The starting design is a 72-residue minibinder that lays two helices against its target, the bacterial toxin PIN.

Target sequence: MRLFFDSNVILDYLIPTNSFHEEASKIVKTVFEGKVEGFISAHSMTDIFYISRKYMSIEERRRFLILIASFFQIVVENKDDFLYVLNDENFFDLEDGLQMRCAENANLDYIVTENLKDFVNSKVKSISIKEALAKV

Starting design: SELEEELEEARLLRAILINMIDAAQFAIKRFEKKGNPEKAEFFKQQLEELQAMLKETEKKEKELEEKVKKEQ

The two are predicted to dock like this:
């Protein structure tokens, strides 16, 4: 099973006080164990680095992203991907739009997210963490 | 108080570092299984750095606990 991970699920894994931390830890560990092929978008790496600055030093964030990159495959965005997202009649959010486009480009099975409303227009079906765990 | 906030931040970081140590141990096992000793050694070095960061965080946590006790 080949899953695209919303950057927020990676942050839920990282930050123990987040409400979905326990569930996110379980699904991320299935990637560590090789039971699931995990994918993230390239821009998610920078988003995670920026958001985690509240909790972690530059070196702590750097080492976390090195670990993430060792387990997750990274889907890159090109110029056409940005223009596709920005020209979409249903454009709402650039980051979520790029995540949906990356999942589509990689022909992935599902997008894992707790923000299902943000992915309602995705060609790749979005599922909750609990739904993803039930499929493993 | 400011000391209580610093203590909570230290405890949060401690928990984060424990999770990263667990992930590093998975990475070491993965690259040993794949027969990639260079990457396995790289993550052994990352594990050592993370363990040092954890010790420093635990030391800071203990110092903050003592200071918070003195405020009370």
């Amino acid at each position: 099973m080949r899953l695209f991970f919303d950057s927020n699920v990676i942050l839920d894994y990282l930050i123990p006080t987040n409400s979905f931390h326990e569930e996110a830890s379980k699904i991320v560990k299935t990637v560590f164990e090789g039971k699931v092929e995990g994918f993230i978008s390239a821009h998610s790496m920078t988003d995670i680095f920026y958001i985690s600055r509240k909790y972690m030093s530059i070196e702590e964030r750097r080492r976390f992203l090195i670990l993430i990159a060792s387990f997750f495959q990274i889907v890159v965005e090109n110029k056409d991907d940005f223009l596709y997202v920005l020209n979409d009649e249903n454009f709402f959010d650039l980051e979520d739009g790029l995540q949906m486009r990356c999942a589509e480009n990689a022909n992935l099975d599902y997008i894992v997210t707790e923000n299902l409303k943000d992915f309602v227009n995705s060609k790749v079906k979005s599922i909750s963490i609990k739904e993803a765990l039930a499929k493993v | 108080s400011e000391l209580e906030e610093e203590l909570e931040e230290a405890r949060l970081l401690r928990a984060i570092l424990i999770n990263m140590i667990d992930a590093a141990q998975f990475a070491i096992k993965r690259f040993e299984k794949k027969g990639n000793p260079e990457k396995a050694e790289f993550f052994k070095q990352q594990l050592e750095e993370l363990q040092a960061m954890l010790k420093e965080t635990e030391k800071k946590e203990k110092e903050l606990e003592e200071k918070v006790k003195k405020e009370q």

The binder's first helix runs from the target's Tyr55 and Pro16, across Leu14 and Met56, to Phe32 and Phe71. Its second helix covers the target's Arg63 and Ile66. All structures and outcomes here are unverified computational predictions. Substitutions are always in the binder, and the residues they contact are the target's.

The first mutant changes Ala15 to Met, Asn19 to Val and Phe26 to Leu. Ala15 touches Pro16, Asn19 hydrogen-bonds to the Tyr13 backbone, and Phe26 lies against Phe32, Glu33 and Phe71. Predicted engagement of the target intensifies, and this becomes the working design. Met15 keeps Pro16, Val19 meets Tyr13 and Pro16, and Leu26 rests on Lys29 and Phe32, while the binder's Arg30 gains a hydrogen bond to the Phe32 backbone. Better nonpolar fit may be responsible, though no single substitution can be credited.

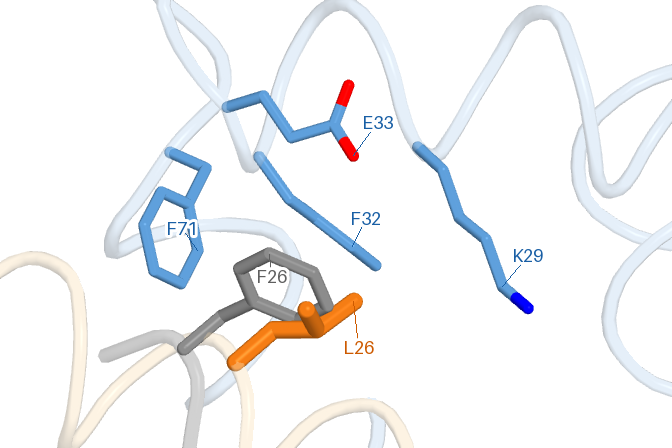
Phe26 to Leu, with the old side chain gray, the new one orange, and target Lys29, Phe32, Glu33 and Phe71 blue. Dashes in these pictures mark polar contacts in a single prediction; the discussion ignores those that don't recur across predictions.

Next comes Glu49 to Ala, at a second-helix residue lying against Arg63. Set against the working design, this mutant is predicted to bind equivalently, and it is not kept. Alanine only grazes Arg63, so the acidic side chain appears dispensable.

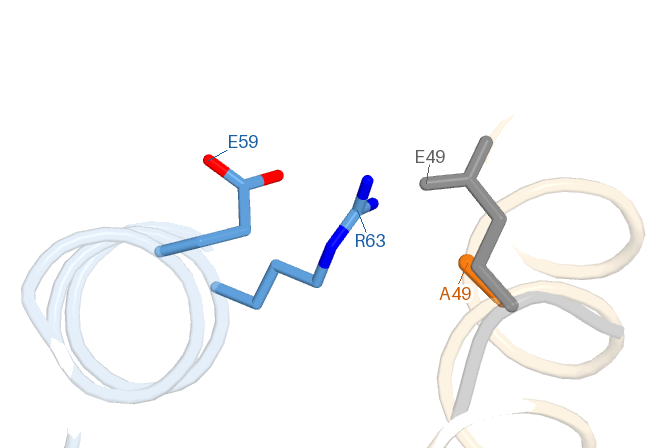
Glu49 to Ala, with target Glu59 and Arg63.

Glu49 to Ala returns alongside Glu9 to Ile and Leu12 to Thr. Glu9 has no lasting contact, and Leu12 touches Tyr55. Incorporating all three is expected to boost affinity, and they are carried forward. Ile9 now joins Thr12 on Tyr55. Since Ala49 alone was neutral, the gain probably comes from this pair, perhaps through added nonpolar cover for the ring.

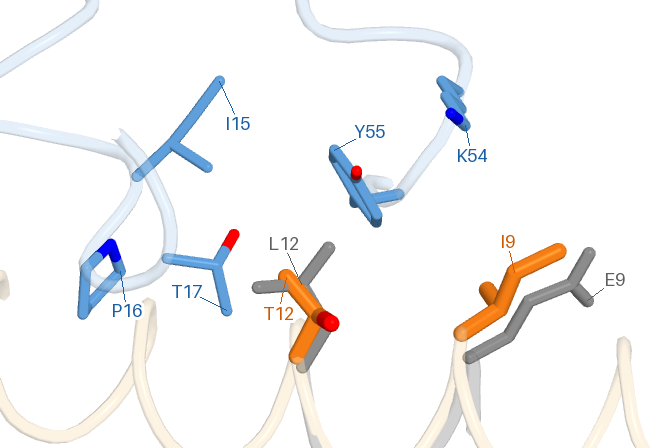
Leu12 to Thr and Glu9 to Ile, near target Pro16, Lys54 and Tyr55.

Ala23 to Leu enlarges a residue touching Phe32 and Leu67. Modelled engagement stays about the same, so alanine remains. Leucine keeps both partners and also reaches Tyr13, showing that an extra contact need not bring a gain.

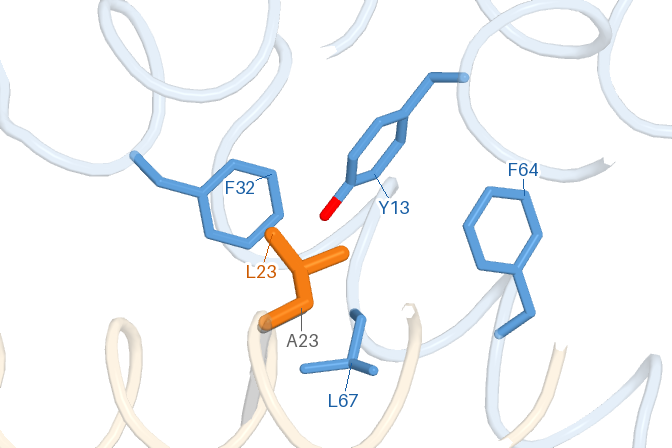
Ala23 to Leu, with target Tyr13, Phe32, Phe64 and Leu67.

The next mutant combines Leu13 to Ser, Met15 to Phe and Phe31 to Val. Leu13 sits against Met56 and Glu60, Met15 against Pro16, and Phe31 against Phe71. It is a weaker predicted binder than the working design and is dropped. Ser13 hydrogen-bonds to the Tyr55 backbone, Phe15 retains Pro16, and Val31 hardly reaches Phe71. Lost packing at positions 13 and 31 plausibly outweighs the new bond.

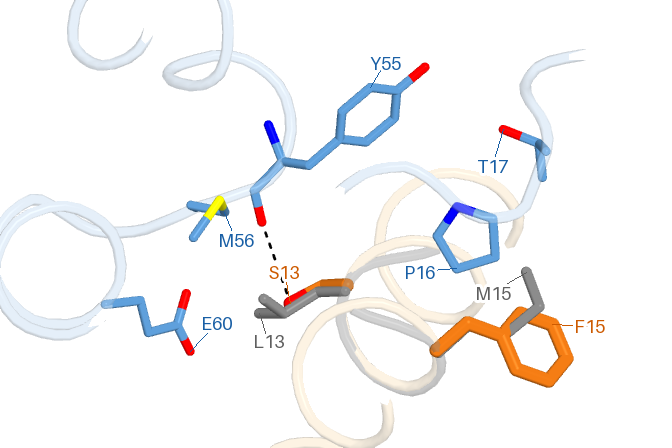
Leu13 to Ser and Met15 to Phe, near target Pro16, Tyr55, Met56 and Glu60.

Ile16 to Ala is tried with Asp22 to Glu and Leu26 to Asn. Ile16 nestles among Leu14, Ile15, Tyr55 and Met56, Asp22 forms a salt bridge with Lys29, and Leu26 touches Lys29 and Phe32. Together these substitutions are expected to reduce affinity sharply, and none is kept. The mutant cannot be placed reliably on the target, so its contacts are unknown. Stripping hydrophobic bulk from two sites is a possible cause.

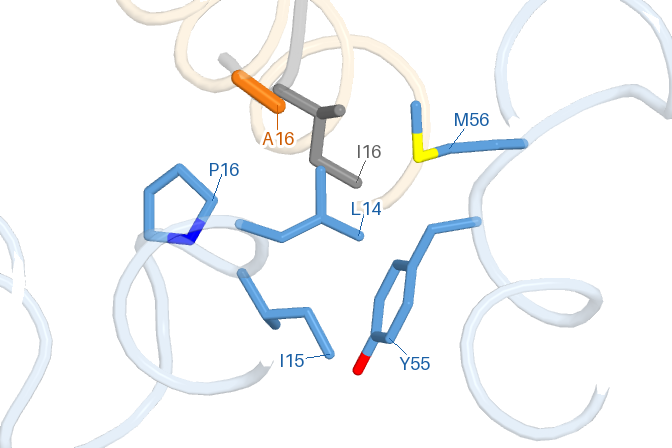
Ile16 to Ala, with target Leu14, Ile15, Tyr55 and Met56.

Ile16 to Thr alters that same nestled residue alone. Predicted engagement wanes steeply, and isoleucine stays. Threonine hydrogen-bonds to the Leu14 backbone and still touches Leu14 and Met56, but loses Ile15 and Tyr55. Although branched like isoleucine, it is smaller and polar, and probably underfills this hydrophobic site.

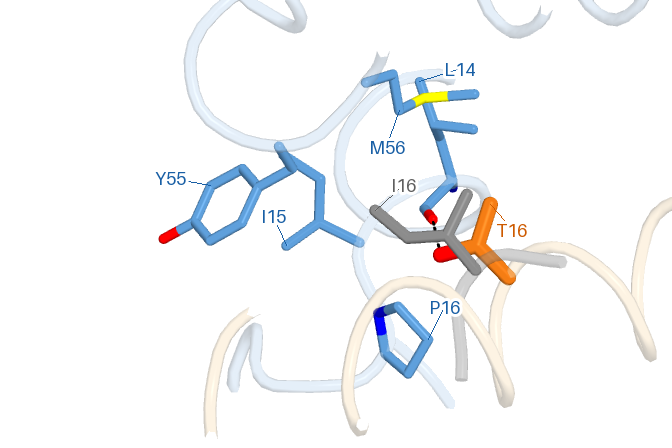
Ile16 to Thr, with target Leu14, Ile15, Tyr55 and Met56.

Leu13 to Trp replaces the leucine resting on Met56 and Glu60. Compared with the working design, the mutant is a far weaker binder in the model and is discarded. Tryptophan hydrogen-bonds to Glu60 but leaves Met56, and the binder's Ile9 and Leu26 lose Tyr55 and Phe32, respectively. The large ring may unseat the helix. With the serine mutant, this suggests that the position suits a medium-sized nonpolar residue.

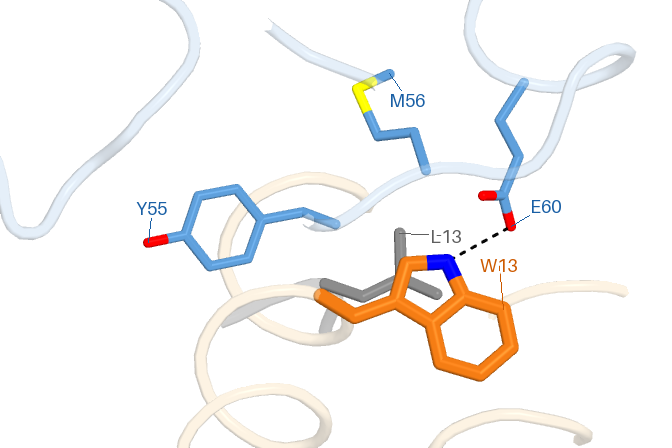
Leu13 to Trp, with target Tyr55, Met56 and Glu60.

Another mutant brings Ile16 to Val, Ala49 to Arg and Met53 to Phe. Ile16 fills its hydrophobic site, Ala49 grazes Arg63, and Met53 spans Glu59, Glu60 and Arg63. Incorporating them is predicted to cut affinity severely, so the working design stands. Val16 loses Ile15 and Tyr55, as threonine did, Arg49 puts a positive charge beside Arg63, and Phe53 gives up Arg63. Underfilling and charge repulsion may both contribute.

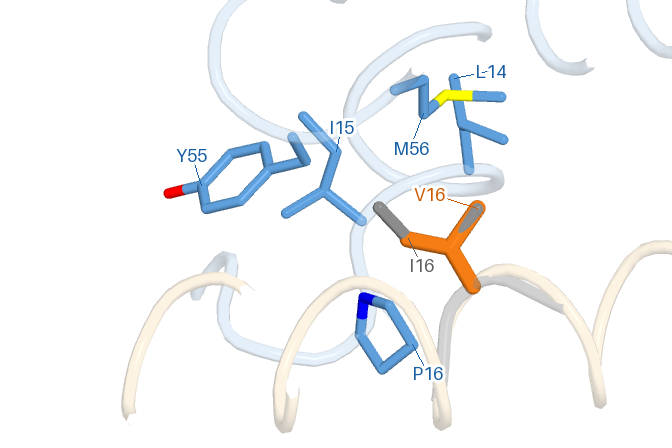
Ile16 to Val, with target Leu14, Ile15, Tyr55 and Met56.

Gln46 to Tyr changes a residue that hydrogen-bonds to Arg63. Computed engagement persists essentially unchanged, and glutamine is retained. Tyrosine lies along Arg63 and hydrogen-bonds to its backbone, apparently an even exchange.

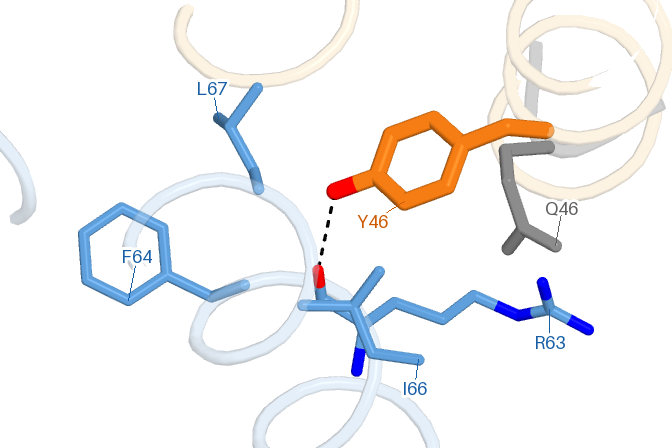
Gln46 to Tyr, with target Arg63, Phe64, Ile66 and Leu67.

Ala27 to Val adds two methyl groups to a residue touching Phe71. This mutant is a stronger predicted binder than the working design and replaces it. Valine reaches Phe32 and Ser70 as well as Phe71, while the binder's Met20 gains Leu67 and its Lys34 gains Phe71. The modest enlargement likely fills spare room beside the two aromatic rings.

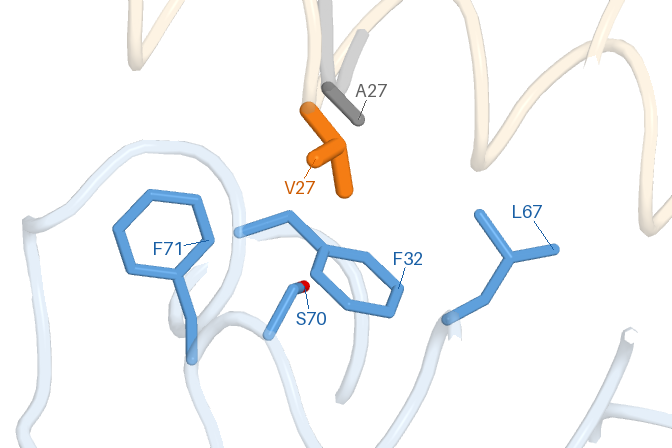
Ala27 to Val, with target Phe32, Leu67, Ser70 and Phe71.

Phe42 to Leu trims a second-helix residue resting on Ile66. The substitution is not expected to alter affinity appreciably and is left out. Leucine holds no consistent contact with the target, implying that the phenylalanine contributes little.

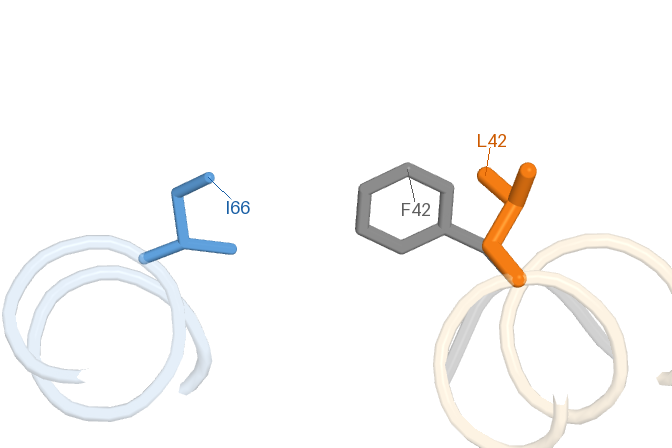
Phe42 to Leu, with target Ile66.

Asp22 to His, Leu26 to Val and Val27 to Phe come together. Asp22 pairs with Lys29, Leu26 lies on Lys29 and Phe32, and Val27 meets Phe32, Ser70 and Phe71. Predicted engagement falls drastically, and the mutant is set aside. His22 loses the salt bridge, Val26 only brushes Phe32, and Phe27 keeps just Phe71. The binder's Arg30 also loses its hydrogen bond to the Val31 backbone. This whole stretch seems to fit less closely, though the substitutions' separate effects are unknown.

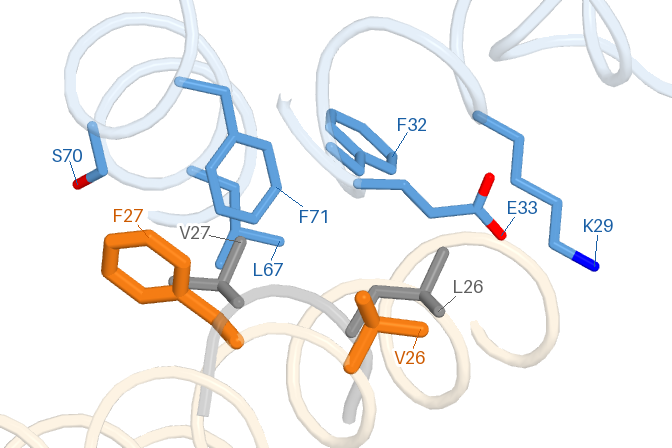
Val27 to Phe and Leu26 to Val, near target Lys29, Phe32, Ser70 and Phe71.

Met15 to Leu swaps the residue lying on Pro16. Beside the working design, this mutant is an equivalent binder in the model, so methionine stays. Leucine touches the same proline, which seems to accept either nonpolar partner.

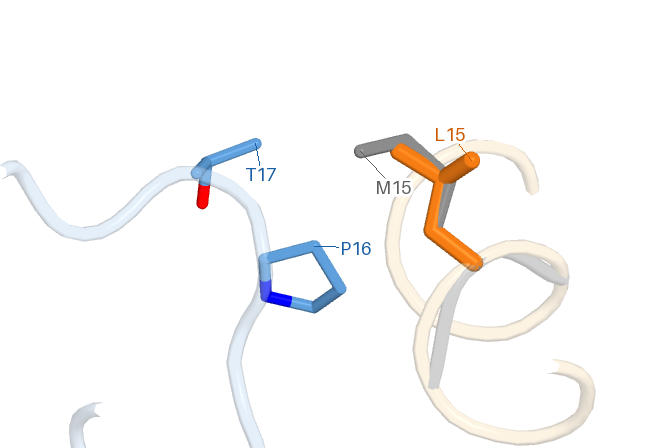
Met15 to Leu, with target Pro16 and Thr17.

Val19 to Thr accompanies Lys34 to Ile and Ala49 to Met. The existing residues touch Tyr13, Phe71 and Arg63, respectively. Incorporating the set is predicted to leave affinity much as it is, and it is not adopted. Thr19 keeps Tyr13, Met49 keeps Arg63, and Ile34 scarcely reaches Phe71. These positions appear tolerant, although opposing effects could cancel.

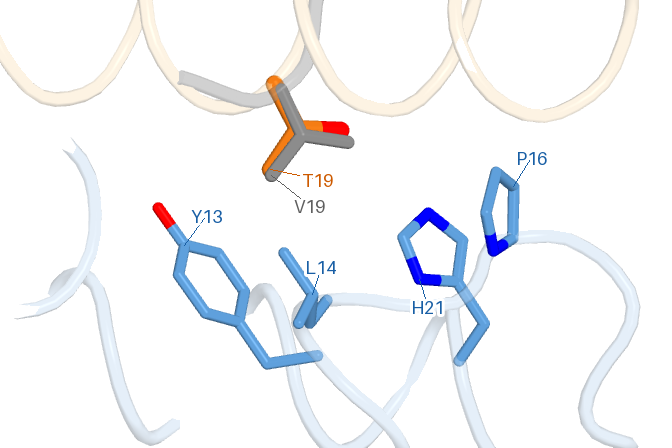
Val19 to Thr, with target Tyr13, Leu14, Pro16 and His21.

Leu13 to Trp is now combined with Met20 to Ala and Phe43 to Leu. Leu13 touches Glu60, Met20 reaches among Leu14, Met56, Arg63, Phe64 and Leu67, and Phe43 covers Ile66, Leu67 and Ser70. Modelled engagement weakens greatly, and the mutant is dropped. No dependable bound arrangement emerges. Removing methionine probably leaves a cavity, but Trp13 was already very costly alone, so the other substitutions cannot be judged separately.

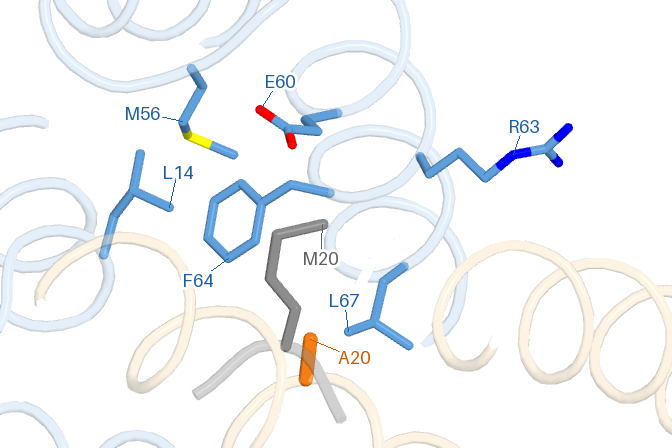
Met20 to Ala, with target Leu14, Met56, Arg63, Phe64 and Leu67.

The best design overall is the one that gained Val27, and it also carries Ile9, Thr12, Met15, Val19, Leu26 and Ala49. It is predicted to bind far better than the starting design, with a confidently modelled interface.

Final design: SELEEELEIARTLRMILIVMIDAAQLVIKRFEKKGNPEKAEFFKQQLEALQAMLKETEKKEKELEEKVKKEQ

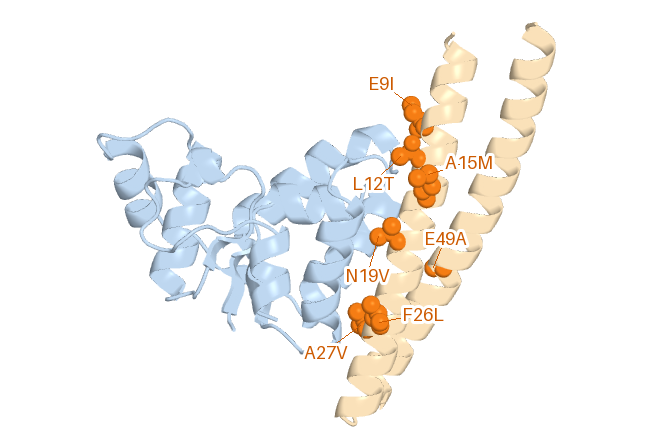
The final complex, with the target pale blue, the binder pale orange, and side chains that differ from the start as orange spheres.

For this target, the predictions favor well-fitted nonpolar side chains along the binder's first helix. The clearest preferences are isoleucine at 16, against the target's Leu14, Ile15, Tyr55 and Met56; leucine at 13, beside Glu60; and valine at 27, by Phe32 and Phe71. Less directly, they support Ile9 on the target's Tyr55, a long hydrophobic residue at 20, Leu26 on Phe32, and an acid at 22 facing Lys29. The second helix keeps Phe43 on the target's Leu67 and Met53 near Arg63, while binder positions 15, 23, 42, 46 and 49 allow some variety.

The predictions argue against smaller residues at 16 and tryptophan at 13, even when a hydrogen bond is gained. More tentatively, they discourage an aromatic ring at 27, shortening position 26, and placing a positive charge next to the target's Arg63.